Notebook: redesigning a three-helix minibinder against FliS

The target was the flagellar export chaperone FliS from Bacteria, a helical protein that holds flagellin in the cell until it is exported. The modelled site was a mostly greasy surface across several target helices. Ile73, Leu77, Trp114, Met117 and Leu121 lined one part of it, and Leu21, Ile22, Met25 and Ile58 another. Charged residues such as Arg6, Glu10, Glu61, Glu69 and Lys120 lay among and around them.

The structures and binding outcomes below all came from computation; nothing was measured in a laboratory.

Target sequence: MKNPIREYREVQIQTASQEQLILMMYAHAIKSIQTAREAMPGKKYDVVSNHIIKAQDIVTELMVSLKMEAGPIAQNLYRIYDYVNRRLIEANMKKNPQILDEIEKMLSTLHQTWEEMFKKLGPARDVSAEPGQAQPPGPTDAGGFSVSG

The starting binder had 64 residues. Helix 1 lay along Ile73, Asn76, Thr113 and Met117. Helix 2 covered Ala70 and Leu77, and a short loop led into helix 3, which sat near Ile13, Leu21, Ile58 and Glu61. Each step below was built on the running best at that point.

Starting binder sequence: MIESLIEEIRELFDNAIKAFERANSSGGGGNPSEEEREVEAALIALILLMPSPESRRRVFKIIV

Step 1. The mutations were E8R on helix 1 and I63V on helix 3, and together they were predicted to bind worse than the starting design. Binder Glu8 had hydrogen-bonded to target Asn76, and binder Ile63 had packed against target His28. Neither replacement could be placed reliably in the model. Arg8 reversed a charge and Val63 was a little smaller, so either change may have cost something, but the pair could not be separated. The starting design remained the running best.

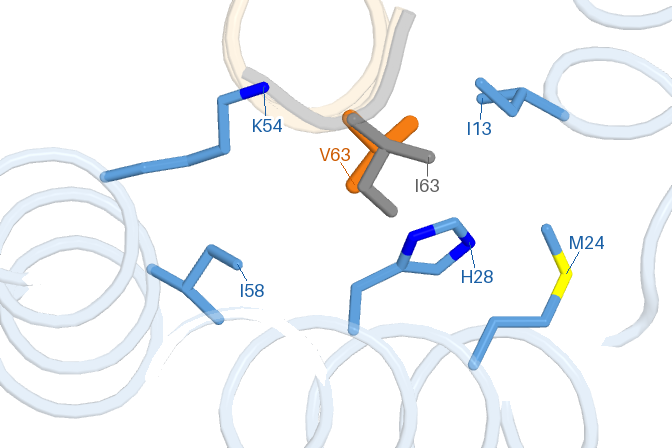
Close-up of I63V, with the old side chain in gray, the new one in orange and the target's Ile13, Met24, His28, Lys54 and Ile58 in blue. Throughout, dashed lines are the polar contacts of just the one model drawn; a bond that most other predictions lack is treated as absent in the text.

Step 2. The mutations were A45R and L46I, neighbors on helix 2, and the pair was predicted to bind far better. Ala45 had packed on target Ala70; the side chain of Arg45 instead hydrogen-bonded to the backbone of Ala70. Leu46 had packed on target Met117, while Ile46 made only slight contact with Leu121. Nearby, binder Leu49 gained Leu66, and binder Pro51 gained Leu62 and Ser65. The new polar bond may have helped, though the step did not show how the gain was shared. The design with Arg45 and Ile46 became the running best.

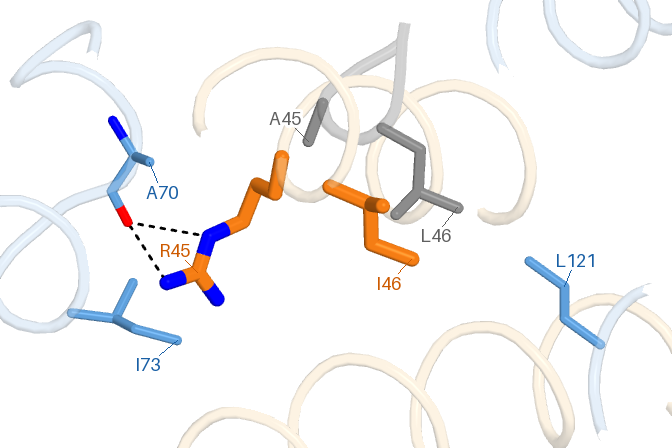
Close-up of A45R and L46I, with the old binder laid onto the new pose and the target's Ala70, Ile73 and Leu121 drawn.

Step 3. The mutation I46T, on helix 2, was strongly disfavored by the calculation. Ile46 had only grazed target Leu121, and the model gave no dependable contact for Thr46. Threonine is smaller and more polar, which may suit a greasy neighborhood poorly, but so light a contact does not account for so large a drop. Ile46 was kept.

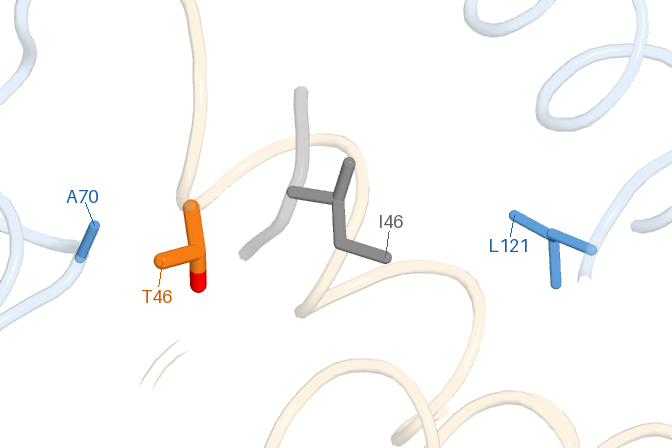
Close-up of I46T, with the variant laid onto the earlier design's pose and the target's Ala70 and Leu121 drawn.

Step 4. The mutation L49M, also on helix 2, was predicted to impair binding severely. Leu49 had been buried among target residues Leu66, Ala70, Ile73, Ala74, Leu77 and Trp114. Met49 had no trustworthy placement. Both side chains are hydrophobic, so greasiness alone was not the issue; the longer, more flexible methionine may have filled this crowded spot less well. The running best was unchanged.

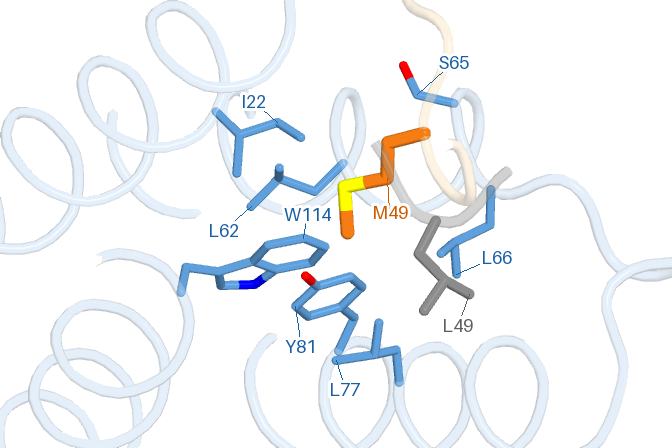
Close-up of L49M, with the target's Ile22, Leu62, Ser65, Leu66, Leu77, Tyr81 and Trp114 drawn.

Step 5. The mutations were L48I on helix 2 and R58M on helix 3, and predicted affinity was far lower. Leu48 had packed on target Lys67, Glu69 and Ala70, with a backbone-to-backbone hydrogen bond to Lys67. Arg58 had formed a salt bridge with target Glu61. The model supported no firm contacts for Ile48 or Met58. Methionine carries no charge and could not have kept the salt bridge, a likely part of the loss, although L48I may have contributed too. Leu48 and Arg58 stayed.

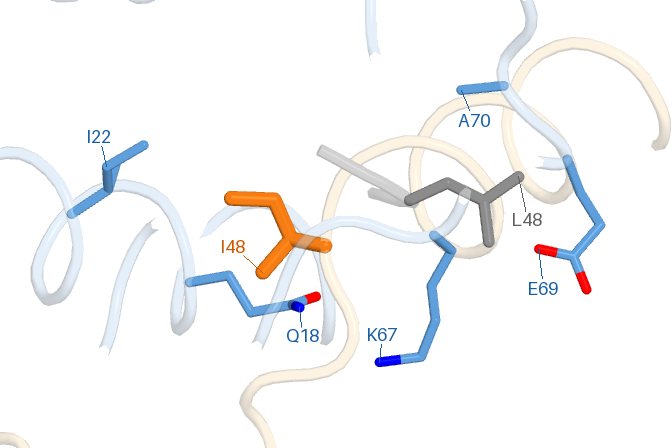
Close-up of L48I, with the variant laid onto the earlier design's pose and the target's Gln18, Ile22, Lys67, Glu69 and Ala70 drawn.

Step 6. The mutation V39Y, near the start of helix 2, was predicted to make binding much weaker. Val39 had packed against target Tyr8, and the position of Tyr39 was left unresolved. Tyrosine is far bulkier than valine, so it may not have fitted in the space beside Tyr8. Val39 was retained.

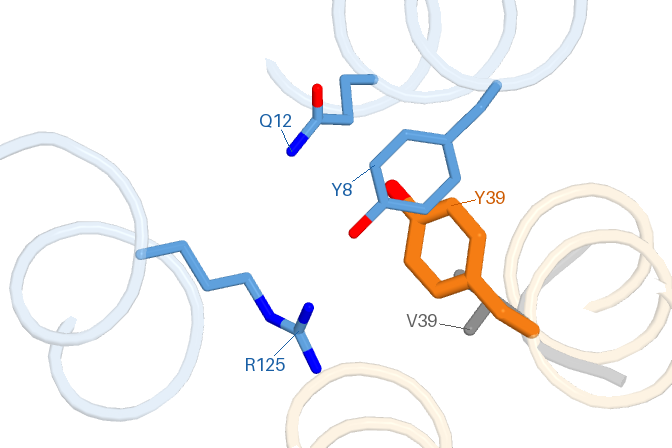
Close-up of V39Y, with the variant laid onto the earlier design's pose and the target's Tyr8, Gln12 and Arg125 drawn.

Step 7. The mutation F20M, toward the end of helix 1, was predicted to improve binding. Phe20 had packed on target Tyr8. Met20 packed instead on Leu121, Ala124 and Arg125, and its backbone formed a hydrogen bond to Ser128. Binder Ile17 also picked up Ala124. A flexible, unbranched side chain may have adapted more easily to this surface than a rigid aromatic ring. The design with Met20 replaced its parent as the running best.

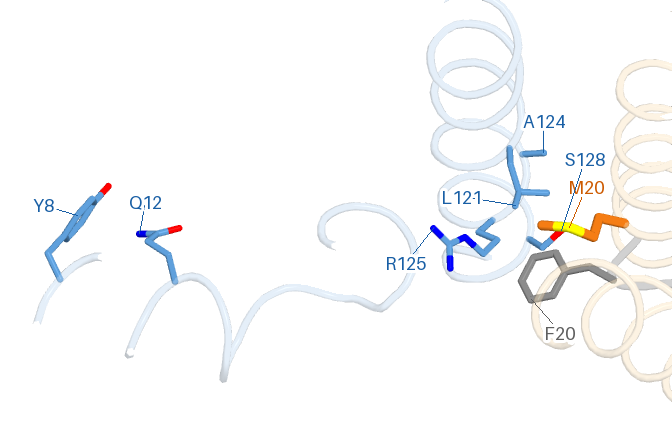
Close-up of F20M, with the target's Tyr8, Gln12, Leu121, Ala124, Arg125 and Ser128 drawn.

Step 8. The mutation G29P, in the loop between helices 1 and 2, was predicted to bind far more weakly. Neither Gly29 nor Pro29 held a lasting contact with the target. The differences appeared on helix 1, where Ile2 lost Leu110 while Ile17 and Met20 both lost Ala124. Proline restricts the backbone where glycine leaves it free, so the loop may have disturbed how the helices sat. Gly29 was kept.

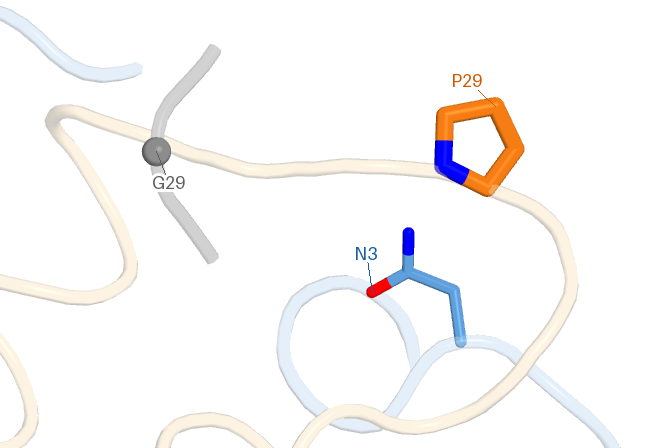
Close-up of G29P, with the old binder laid onto the new pose and the target's Asn3 drawn.

Step 9. The mutations were L5P and M20Y, both on helix 1, and the calculation ranked the pair far below the running best. Leu5 had packed on target Asn76, Leu77, Ile80 and Leu110; Met20 had the contacts described in step 7. Neither new residue was placed with any certainty. Proline tends to disrupt a helix, which may explain much of the loss, so the pair said little about Tyr20 by itself. Leu5 and Met20 were retained.

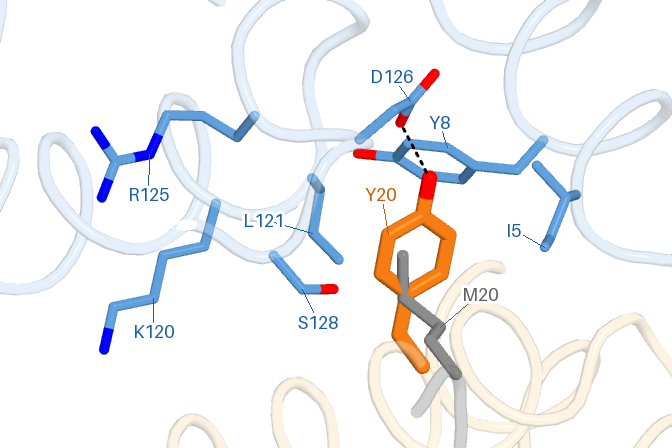
Close-up of M20Y, with the target's Ile5, Tyr8, Lys120, Leu121, Arg125, Asp126 and Ser128 drawn.

Step 10. The mutations were F13V on helix 1 and L48M on helix 2, and binding was predicted to be far worse. Phe13 had packed on target Trp114, Met117, Phe118 and Leu121, whereas Val13 reached Thr113 and Met117. Leu48 had lain against Lys67, Glu69 and Ala70, with its backbone bond to Lys67; Met48 packed on Trp114 instead. The whole pose shifted, and binder Ile2 and Leu5 both lost Leu110. Valine's smaller, non-aromatic side chain probably covered less of the greasy surface, but L48M could not be cleared. The running best held.

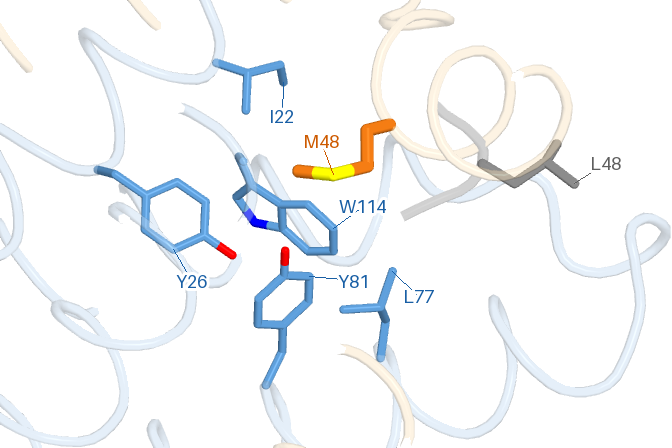
Close-up of L48M, with the old binder laid onto the new pose and the target's Ile22, Tyr26, Leu77, Tyr81 and Trp114 drawn.

Step 11. The mutations were I6M on helix 1 and I63L on helix 3, and together they were predicted to bind much worse. Ile6 had packed on target Thr109 and Thr113; Met6 touched Ile80, Met106, Thr109 and Leu110. Leu63 kept the Met24 and His28 contacts of Ile63 and added Ile58. Elsewhere, Ile2 lost Leu110 and Ile17 lost Leu121. The new side chains were well occupied, so their contacts did not explain the drop. Both isoleucines stayed.

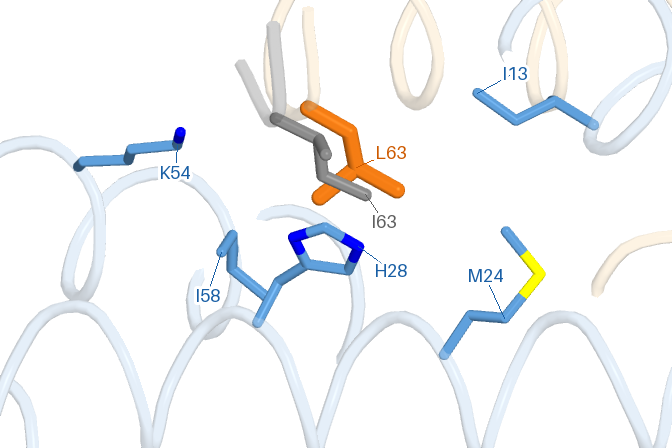
Close-up of I63L, with the target's Ile13, Met24, His28, Lys54 and Ile58 drawn.

Step 12. The mutation V64A, at the binder's last residue, left predicted affinity about the same. Val64 had packed on target Arg6, while Ala64 made only a faint contact with Lys54. Ile17, on helix 1, also lost Ala124. The chain end seemed to contribute little through its side chain. With no clear gain, Val64 was kept.

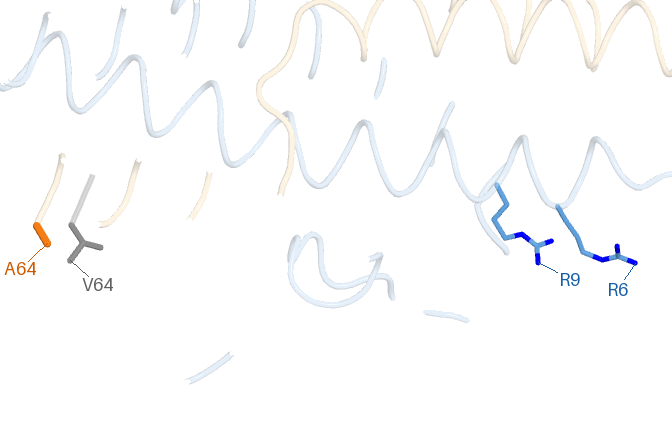
Close-up of V64A, with the target's Arg6 and Arg9 drawn.

Step 13. The mutation I9V, on helix 1, was heavily disfavored by the calculation. Ile9 had packed on target Thr113 and Trp114; Val9 faced Asn76 and Leu77. Ile2 and Leu5 lost Leu110 but gained other neighbors, including Tyr83 for Ile2 and Arg79 for Leu5. Valine is only slightly smaller than isoleucine, yet that may have been enough to let helix 1 settle differently. Ile9 was retained.

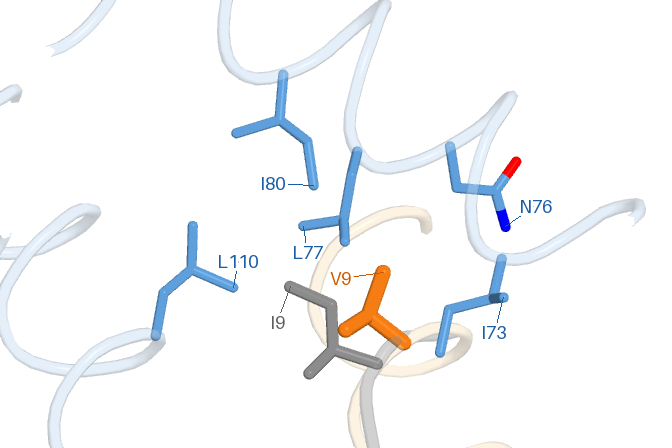
Close-up of I9V, with the old binder laid onto the new pose and the target's Ile73, Asn76, Leu77, Ile80 and Leu110 drawn.

Step 14. The mutations were M50I in the loop after helix 2 and F60V on helix 3, and the pair was predicted to bind far more weakly. Met50 had packed on target Gln18, Ile22 and Phe118; Ile50 kept Gln18 and Phe118 but exchanged Ile22 for Trp114. Phe60 had covered Arg6, Arg9, Glu10 and Ile13, and Val60 kept only Glu10 and Ile13. Loss of the large aromatic side chain may have mattered most, though the mutations were not tested apart. Met50 and Phe60 stayed.

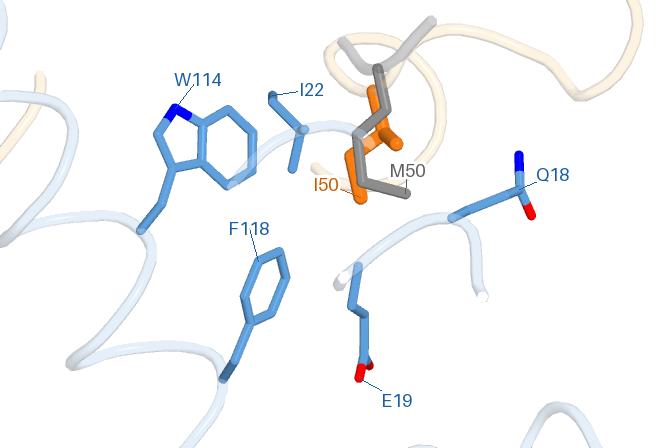
Close-up of M50I, with the target's Gln18, Glu19, Ile22, Trp114 and Phe118 drawn.

Step 15. The mutation I47R, on helix 2, was predicted to leave binding essentially unchanged. Ile47 had just brushed target Gln18, and Arg47 packed on it more fully. That extra contact brought no predicted benefit, perhaps because this position lies at the margin of the interface. Ile47 was kept.

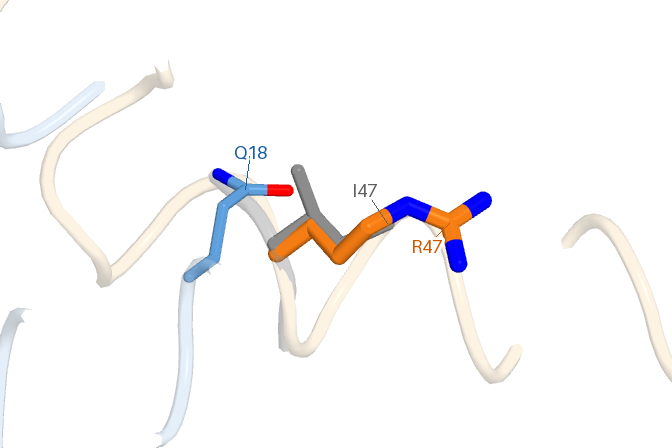
Close-up of I47R, with the target's Gln18 drawn.

Step 16. The mutation R10K, on helix 1, produced no meaningful change in predicted binding. Arg10 had packed on target Met117, and Lys10 did the same. Both side chains are long and positively charged, which fits the similar result. Arg10 remained in the running best.

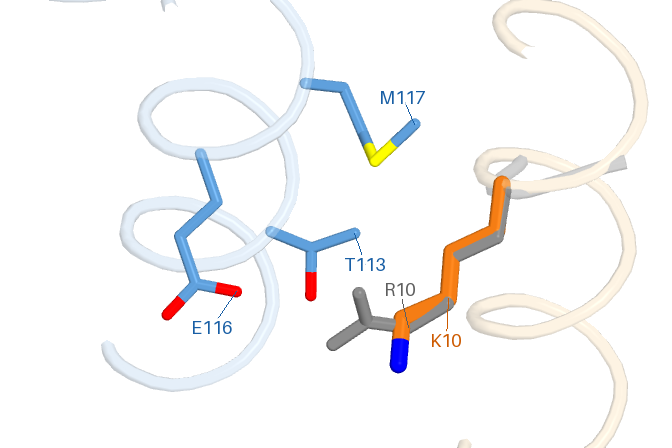
Close-up of R10K, with the target's Thr113, Glu116 and Met117 drawn.

Step 17. The mutations were I6M and R10K, both on helix 1, and the pair was predicted to bind worse. Ile6 had packed on target Thr109 and Thr113, and Met6 kept only Thr109. Lys10 stayed on Met117, as Arg10 had. Because R10K alone had been neutral in step 16, the loss pointed to Met6, either by itself or in combination with Lys10. Ile6 and Arg10 were kept.

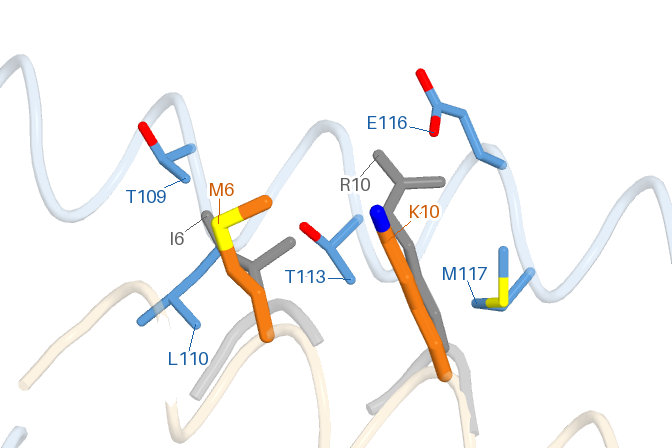
Close-up of I6M and R10K, with the target's Thr109, Leu110, Thr113, Glu116 and Met117 drawn.

Step 18. The mutation L49M, first tried in step 4, was repeated now that Met20 was present, and it was again predicted to bind far more weakly. Leu49 still packed among target Leu66, Ala70, Ile73, Ala74, Leu77 and Trp114, and Met49 again lacked a reliable placement. Changing residue 20 had not made methionine acceptable here, consistent with a spot that favors leucine's compact shape. Leu49 was retained.

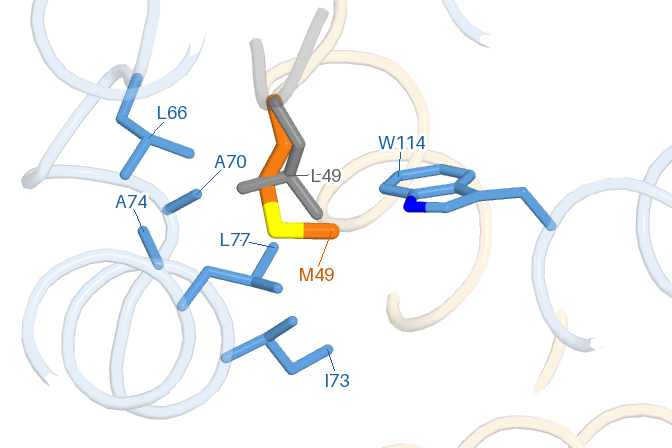
Close-up of L49M, with the target's Leu66, Ala70, Ile73, Ala74, Leu77 and Trp114 drawn.

The overall best was therefore the design from step 7, which carried A45R, L46I and F20M. It was predicted to bind far better than the starting design.

Final binder sequence: MIESLIEEIRELFDNAIKAMERANSSGGGGNPSEEEREVEAALIRIILLMPSPESRRRVFKIIV

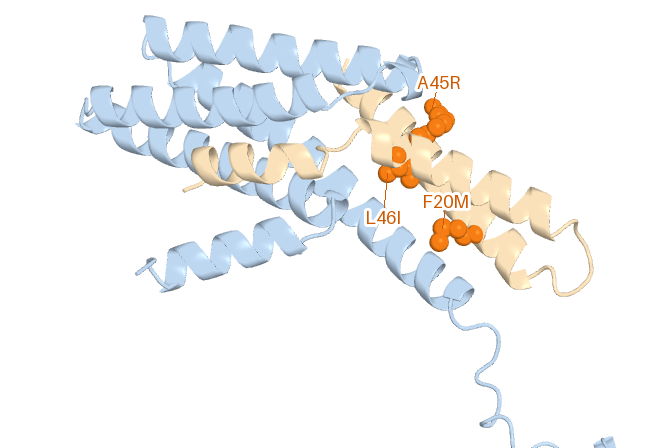
The whole final complex, with the target in pale blue, the binder in pale orange and the side chains that differ from the start shown as orange spheres.

What this target wants from a binder, as far as the predictions go, is a closely fitted greasy core with a few well-placed polar contacts. The clearest evidence came from mutations tried alone. At position 49, against Ala70, Leu77 and Trp114, the predictions favored leucine over methionine on both occasions. At position 9 they favored isoleucine over valine, and at 46 isoleucine over threonine. At position 20, methionine was preferred to phenylalanine beside Leu121 and Ala124. Position 39 favored a small valine over tyrosine, and the loop favored glycine over proline at 29, even without touching the target.

Isoleucine also looked preferable to methionine at position 6, since the neutral R10K does not explain the loss in step 17. Other lessons are less certain because mutations came together. Arg45, bonded to the backbone of Ala70, arrived with Ile46 in the largest predicted gain. Keeping Phe13, Leu48, Met50, Arg58, Phe60 and Ile63 is the cautious choice, as every pair that altered them was predicted to bind worse. The same caution applies to Glu8 near Asn76 and to Leu5, where a proline within the helix is a particular risk.

Some positions appeared tolerant: 10 accepted arginine or lysine, 47 isoleucine or arginine, and 64 valine or alanine. What the predictions advise against is treating hydrophobic side chains as interchangeable in the core, or judging a mutation by its new contacts alone. Met6 in step 11 and Arg47 in step 15 both gained contacts without any predicted improvement.